# Recognition of an MSMEG_6728 family protein by an antibody Fv

The target is an MSMEG_6728 family protein from Actinomycetes, and the sequence used here may be just one domain of it.

Target sequence: MQTFLPVPDLRASARALDSKRLGKQRIETLQIMRALTVPGYGWQHHPAVRMWRGYRPAVMAYQRETCDAWTDRGYADTCLEKTEAALALDPEDAAR

Its site spans several helices and their adjoining loops, with a mixture of basic, acidic and nonpolar side chains. The binder is an antibody Fv, whose heavy chain (HC) and light chain (LC) are each numbered sequentially.

Starting design: VH: QVQLVQSGAELKKPGASVKLSCKASGYTLTYNAYSWVKQATGQGLEWIGEILPKRGRTYYNEKFKGRATLTADKSTSTAYMELRSLRSEDSAVYFCAREDFPGDLMIWGTGTTVTVSS VL: DIQMTQSPSSLSASVGDRVTITCKASDHDAEVDAWYQQKPGQAPRLLISGDDFLATGVPSRFSGSGTGKDYTLTISSLQPEDFATYYCQQDLYEVWTFGGGTKVEIK

Here is the predicted structure of the unmutated complex.
């Protein structure tokens, strides 16, 4: 029940990850957003995608924190802009 | 159906520049990143850089910084790569590729052959 | 800079053989993100993305796996159409790095 998780400290959660896990989380979060917004994409039946359906603002908020943590470690990031672009493909953002 | 149609073969002299095009069909350019990849004859694949067309942000392999320029024209769904100060070692096939889903699915253009000779 | 060392650089095998191609990352934090197939005169084709997702239309005889810095592409029963060069790739740090390639020749 993702909708009933305690409000996590997204910033703290992202910054607790080691660099390899943080890097992969950015990529996976982008994959989830694309699956939620682009018709006919693979993964749209994936359990992780179904768990986040209707919660795209939360996905985007976490992605901002993971990408921010990544760049604060001195790495380049392209996932943030790509995730924002995927969110914009569906003008009906999650209505929550 | 998405296709990446690349410009035709180029024959250039050393010191010249070349600008290659990659036209995307059947979709908008605004949400997909495009990469350019070099393959010299009998050699492996070498990433040149990436452009995110929505804001025009670019990222380059350090080897090509200062000589390669990536641009995009959203109105024509076309990505471009310009390579300046050509040398014989720049003779190669140049591919464009679109990053897509699932898991970084790549759609590749057919490649453009660039030959640099005196 | 991350280096992706592929081995072997070439191999010869018979139809029906199990073929294994390896890719080793120079950085223990890097991992293989994709495998590509390229036939002469053609653009590369995505085979496997992420952990072990076969791209659309890729036969089930292809599989990927990895632990630590060591990643493998396996062709469980080599077919004549599998004669090609294979490349691994990583993009964890936003700089795409390809392995040097493995040319598969059929005896």
């Amino acid at each position: 029940m993702q909708t009933f998780l305690p409000v996590p400290d997204l910033r703290a959660s992202a910054r607790a990850l080691d660099s390899k896990r943080l890097g992969k989380q950015r990529i996976e979060t982008l994959q989830i957003m694309r699956a939620l917004t682009v018709p006919g994409y693979g993964w749209q039946h994936h359990p992780a995608v179904r768990m986040w359906r209707g919660y795209r603002p939360a996905v985007m908020a976490y992605q901002r924190e993971t990408c921010d943590a990544w760049t604060d470690r001195g790495y380049a990031d392209t996932c943030l802009e790509k995730t924002e672009a995927a969110l914009a493909l569906d003008p009906e953002d999650a209505a929550r | 159906q998405v296709q990446l149609v690349q410009s035709g073969a180029e024959l250039k002299k050393p010191g010249a520049s070349v600008k290659l095009s990659c036209k995307a069909s059947g979709y908008t350019l605004t949400y997909n990143a495009y990469s350019w990849v070099k393959q010299a004859t009998g050699q492996g694949l070498e990433w040149i850089g990436e452009i995110l067309p929505k804001r025009g942000r670019t990222y380059y392999n350090e080897k090509f910084k200062g000589r390669a320029t990536l641009t995009a024209d959203k109105s024509t769904s076309t990505a471009y790569m310009e390579l300046r100060s050509l040398r014989s070692e720049d003779s190669a096939v140049y591919f464009c590729a679109r990053e897509d889903f699932p898991g970084d699915l790549m759609i590749w253009g057919t490649g453009t052959t660039v030959t640099v000779s005196s | 800079d991350i280096q992706m060392t592929q081995s072997p650089s070439s191999l010869s095998a018979s139809v029906g053989d199990r073929v294994t191609i390896t890719c080793k990352a120079s950085d223990h934090d890097a991992e293989v993100d994709a495998w590509y197939q390229q036939k002469p005169g053609q653009a590369p084709r995505l085979l496997i993305s992420g952990d072990d997702f076969l791209a659309t239309g890729v036969p089930s005889r292809f599989s990927g796996s990895g632990t630590g810095k060591d990643y493998t592409l396996t062709i469980s029963s080599l077919q004549p159409e599998d004669f090609a060069t294979y490349y691994c790739q990583q993009d964890l740090y936003e700089v795409w790095t390809f392995g040097g390639g493995t040319k598969v020749e059929i005896k």

All structures here are computer models, and the binding effects are predicted from them rather than measured. Each trial modifies the parent, meaning the best design so far. The first parent is the starting design, which has no reliable modelled position on the target.

## First contacts of CDR-L3, CDR-H2 and CDR-H3

Trial 1 makes LC L92F in CDR-L3, and the variant is predicted to bind more tightly. A defined complex now appears, with the phenylalanine against target K20, G23, K24 and W70 and its backbone hydrogen-bonded to target R26. A flat ring plausibly suits this surface of lysine stems, glycine and tryptophan, although the leucine offers no dependable geometry for comparison. The mutation is kept.

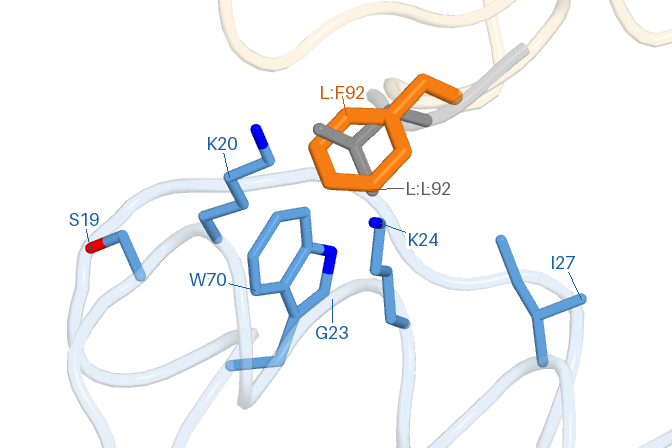
LC L92F near target K20, G23, K24 and W70, with the old side chain gray, the new one orange and target residues blue. In every panel, a dashed line is a polar contact in that particular model; only those that persist from model to model count as bonds in the text.

Trial 2 combines HC K54Y in CDR-H2 with HC P102L in CDR-H3, and the predicted effect is positive. The lysine met only target E81, through packing and a backbone hydrogen bond, whereas the tyrosine lies along target E84, A85 and A88. Small alanines probably leave room for a ring on this helix. HC 102 trades target P39 for Y41, neighboring HC F101 gains backbone hydrogen bonds to target R34 and Y41, and HC R55 loses a salt bridge to target E81. Both mutations are carried forward, their separate contributions unresolved.

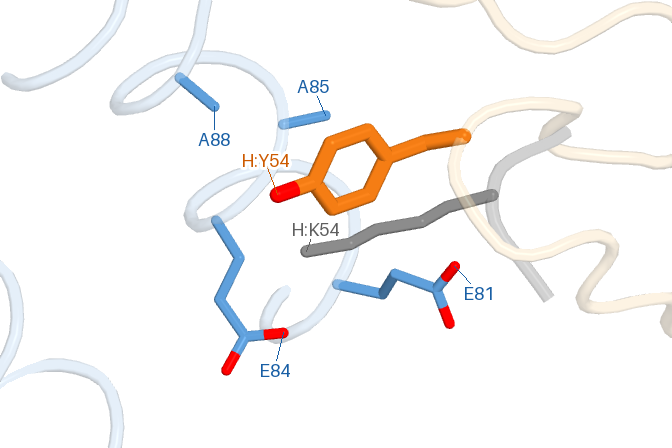
HC K54Y beside target E81, E84, A85 and A88.

Trial 3 tests HC D100G in CDR-H3, which is disfavored by the calculation. Aspartate and glycine alike only graze target R34, while LC F92 shifts from target K20 to K24. These contacts do not explain the result, though glycine may loosen the loop. The aspartate stays.

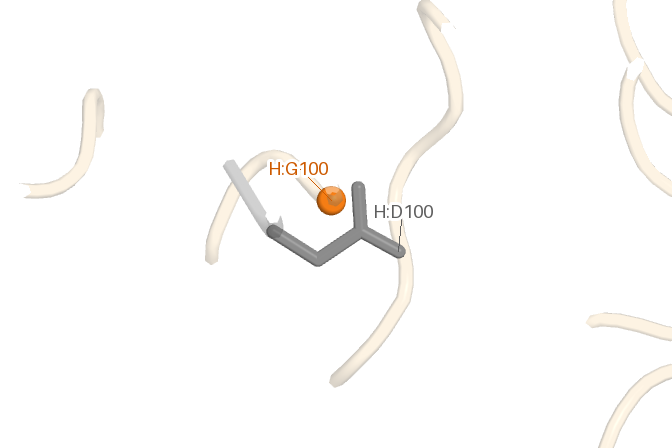
HC D100G, with no target residue near enough to be drawn.

## Around target K82 and R26

Trial 4 pairs HC L52Q in CDR-H2 with HC E99Q in CDR-H3, and the variant is predicted to bind far more weakly. In the parent, the leucine rests on target E81 and K82, and the glutamate forms a salt bridge with that same lysine. The variant has no dependable placement. Losing either the nonpolar cover or the charge could be responsible, and both mutations are dropped.

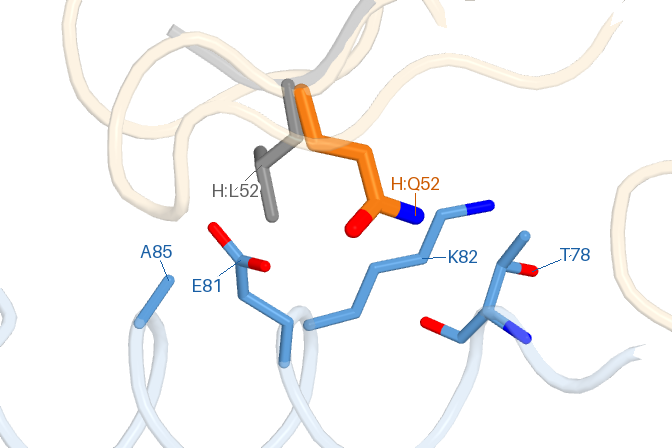
HC L52Q, overlaid on the parent's pose, with target T78, E81, K82 and A85.

Trial 5 introduces LC E94F in CDR-L3, with a strongly negative predicted effect. The parent's glutamate forms a salt bridge with target R26, lies against target A76, D77 and T78, and hydrogen-bonds to both the backbone and side chain of T78. It also sits near the like charge of D77. Phenylalanine removes that repulsion but cannot supply the polar bonds, and the model no longer settles on a complex. The parent stands.

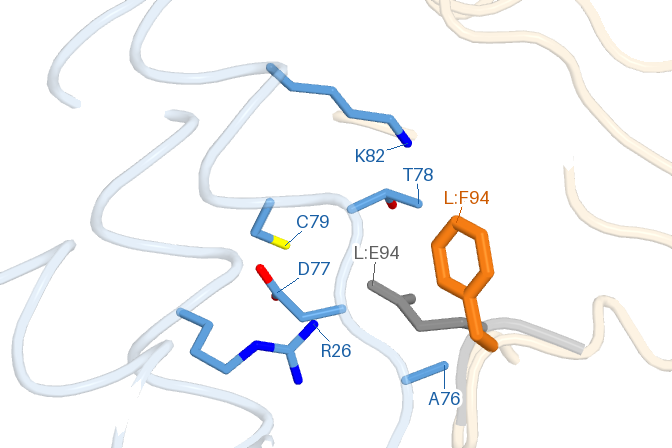
LC E94F among target R26, A76, D77, T78 and K82.

Trial 6 tries LC E94G, and this is expected to be a much weaker binder. Again no reliable complex emerges. Since a large ring and the absence of a side chain fare alike, crowding alone is an unlikely explanation. The glutamate's bonds to target R26 and T78 appear to be what matters, and it is retained.

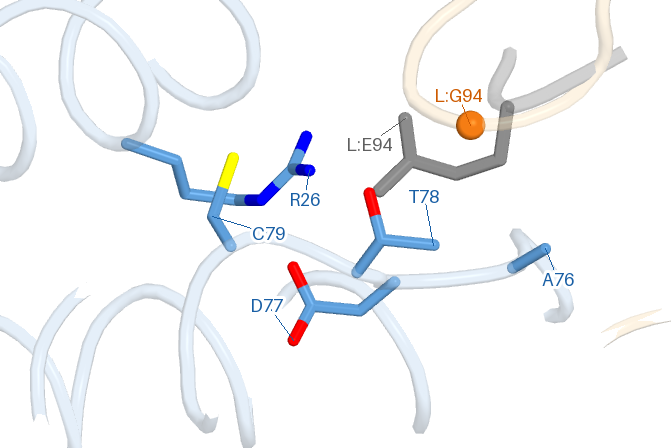
LC E94G with target R26, A76, D77, T78 and C79.

In trial 7, HC E99S is predicted to impair binding. The salt bridge to target K82 disappears, and the short, neutral serine finds no lasting partner. HC Y31 and HC Y54 also lose their respective contacts with target L89 and A88, despite some new packing elsewhere. The result suggests a need for negative charge with enough reach, and serine is not adopted.

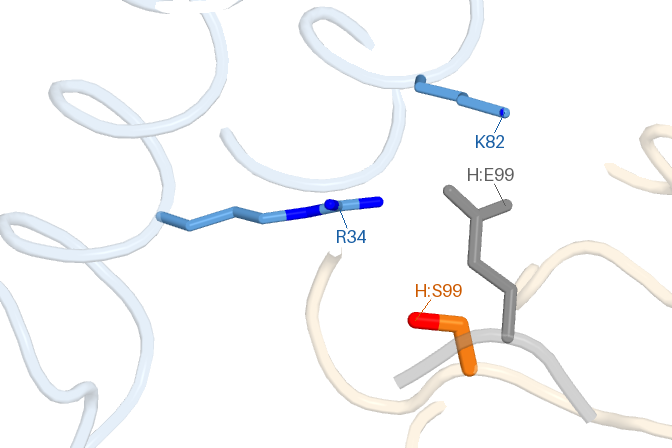
HC E99S near target R34 and K82.

Trial 8 makes HC E99P, which the calculation heavily disfavors. Proline likewise gives up the salt bridge without gaining a stable contact, and HC F101 now loses its backbone hydrogen bonds to target R34 and Y41. Proline's restricted backbone may distort CDR-H3, which would explain a greater cost than that of serine. The parent keeps its glutamate.

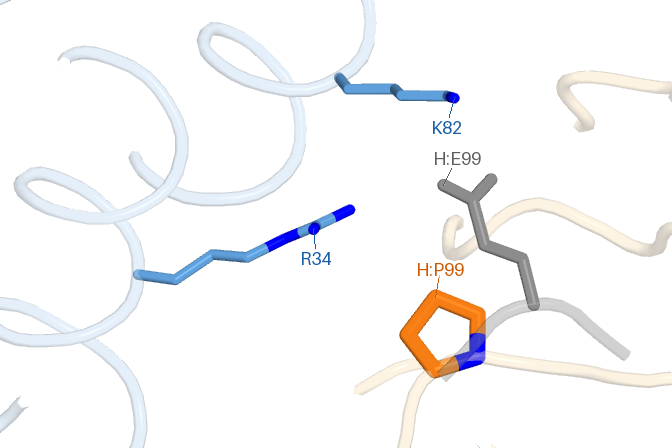
HC E99P near target R34 and K82.

## The heavy-chain loops against the helices

Trial 9 places HC N32F in CDR-H1, and the mutation is predicted to improve binding. The asparagine had no consistent contact, whereas the phenylalanine lies against target R34, whose long stem and flat guanidinium group can suit an aromatic ring. CDR-H3 adjusts too: HC L102 gains packing and a backbone hydrogen bond with target Q31, while HC F101 loses its backbone bond to target R34. This variant becomes the parent.

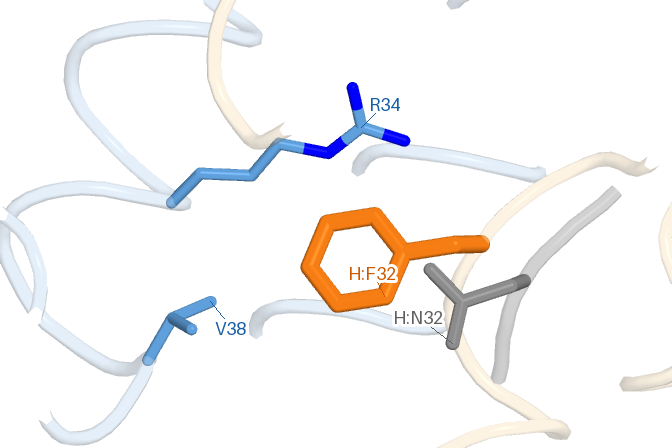
HC N32F beside target R34 and V38.

Trial 10 joins HC A33R in CDR-H1 to HC L102I in CDR-H3, and much weaker binding is predicted. The parent's alanine just brushes target K82, and its leucine lies against target Q31 and W43. The variant cannot be placed with confidence. Arginine may bring bulk and positive charge too near the lysine, or isoleucine's branch near the backbone may disturb the loop. The trial cannot separate these possibilities, and neither mutation is kept.

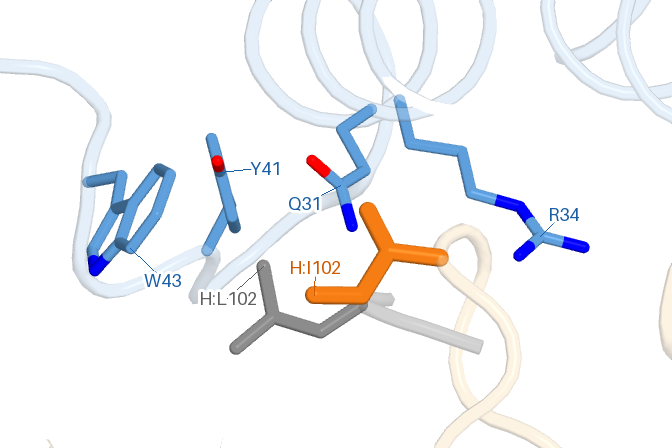
HC L102I, overlaid on the parent's pose, with target Q31, R34, Y41 and W43.

Trial 11 returns to CDR-H2 with HC Y54L, which is predicted to impair binding severely. The tyrosine by now spans target E81, E84, A85 and A88, but leucine reaches only E81 and A85. LC F53 also loses contact with target W43. Together with the lysine seen earlier, this suggests that the helix calls for a broad ring more than simply a nonpolar side chain. Tyrosine remains.

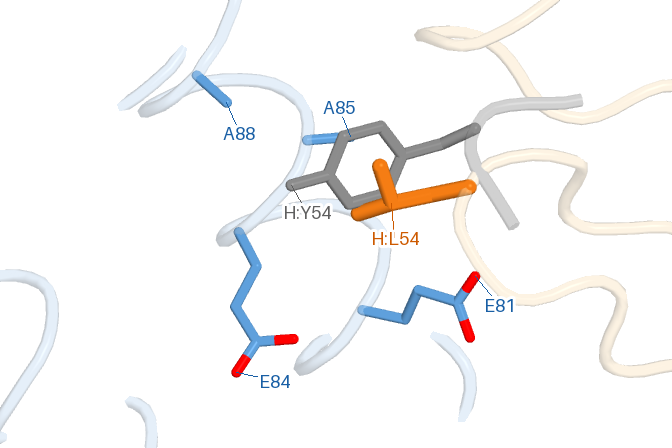
HC Y54L along target E81, E84, A85 and A88.

## The rim of the interface

Trial 12 makes LC D29I in CDR-L1, and the predicted effect is negative. Both residues touch target K20, but only aspartate complements its charge, which may help even without a salt bridge. Farther away, some contacts form while HC F32 leaves target R34 and HC L102 loses its hydrogen bond to target Q31, so the cause need not be local. The mutation is set aside.

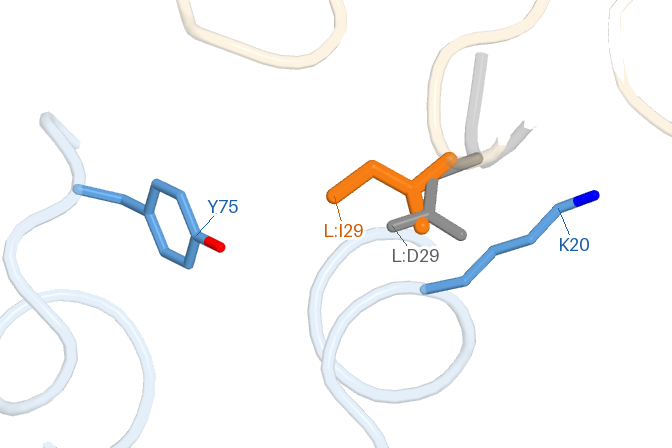
LC D29I near target K20 and Y75.

Trial 13 tests HC Y27V in CDR-H1, and the result is expected to be a stronger binder. The tyrosine leaned on target R96, which valine scarcely reaches. Meanwhile HC Y31 gains hydrogen bonds to target D93 and the backbone of target D90. The benefit therefore seems indirect, with the smaller residue perhaps letting the loop settle more favorably. Valine passes into the parent.

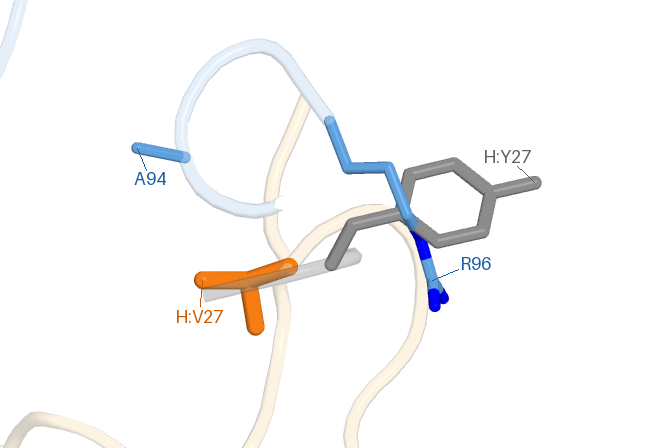
HC Y27V near target A94 and R96.

In trial 14, HC G103M in CDR-H3 is strongly disfavored by the calculation. Glycine only skims target R34, and methionine makes no persistent contact. In CDR-H1, HC Y31 loses both new hydrogen bonds and HC T28 leaves target D93. Glycine may permit a loop shape or close fit that methionine disrupts, shifting the binder as a whole. The parent is unchanged.

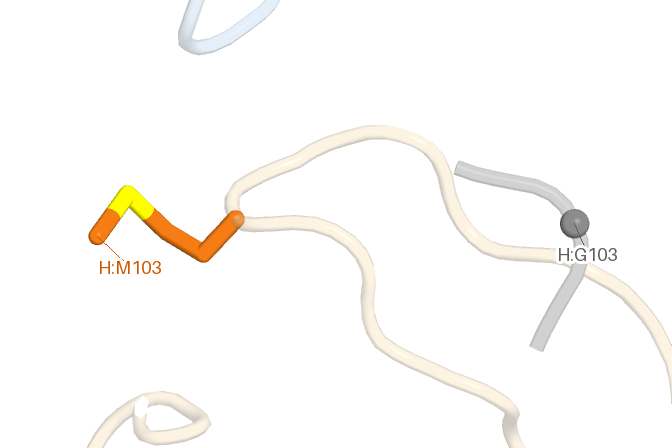
HC G103M, with the parent overlaid on the variant's pose and no target residue near enough to be drawn.

Trial 15 makes HC Y31R in CDR-H1, and the variant is predicted to bind more weakly. The tyrosine covers target A85, L89 and D93 while hydrogen-bonding to D90 and D93. Arginine instead lies against target V38 and L89 and bonds to the backbones of target T37 and L89, forming no salt bridge with the nearby aspartates. HC T28 also loses target D93. A rigid ring with a polar tip seems the better match, and tyrosine stays.

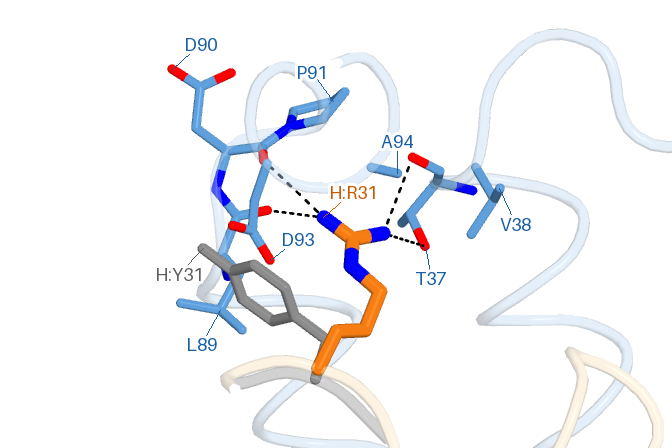
HC Y31R among target T37, V38, L89, D90 and D93.

## The assembled interface

The best design overall comes from trial 13 and carries LC L92F with HC Y27V, N32F, K54Y and P102L. Its interface is modelled with confidence, and it is predicted to bind far more tightly than the starting design.

Final design: VH: QVQLVQSGAELKKPGASVKLSCKASGVTLTYFAYSWVKQATGQGLEWIGEILPYRGRTYYNEKFKGRATLTADKSTSTAYMELRSLRSEDSAVYFCAREDFLGDLMIWGTGTTVTVSS VL: DIQMTQSPSSLSASVGDRVTITCKASDHDAEVDAWYQQKPGQAPRLLISGDDFLATGVPSRFSGSGTGKDYTLTISSLQPEDFATYYCQQDFYEVWTFGGGTKVEIK

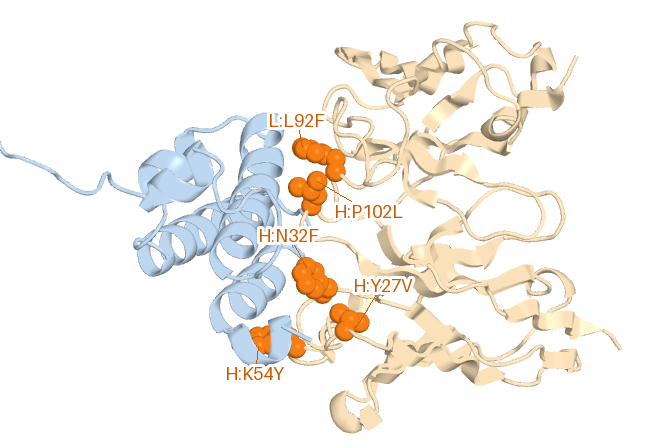
The whole final complex, with the target pale blue, the binder pale orange and side chains that differ from the start as orange spheres.

The predictions favor acidic side chains facing the target's basic residues. LC E94 pairs with target R26 and hydrogen-bonds to target T78, while HC E99 bridges target R34 and K82. HC E50 and LC E31 add salt bridges to target K82 and to target K20 and K24, respectively, though neither position is varied here.

Around these charges, the predictions favor aromatic rings: LC F92 by target G23 and W70, HC F32 on target R34 and V38, HC Y54 along the helix from target E81 to A88, and HC Y31 between target A85 and D93.

Modest size is favored at HC 27, as are glycine at HC 103 and aspartate at HC 100 and LC 29. The changes to avoid, on these predictions, are removing the glutamates at LC 94 and HC 99, replacing the tyrosines at HC 31 and HC 54, and adding bulk at HC 103.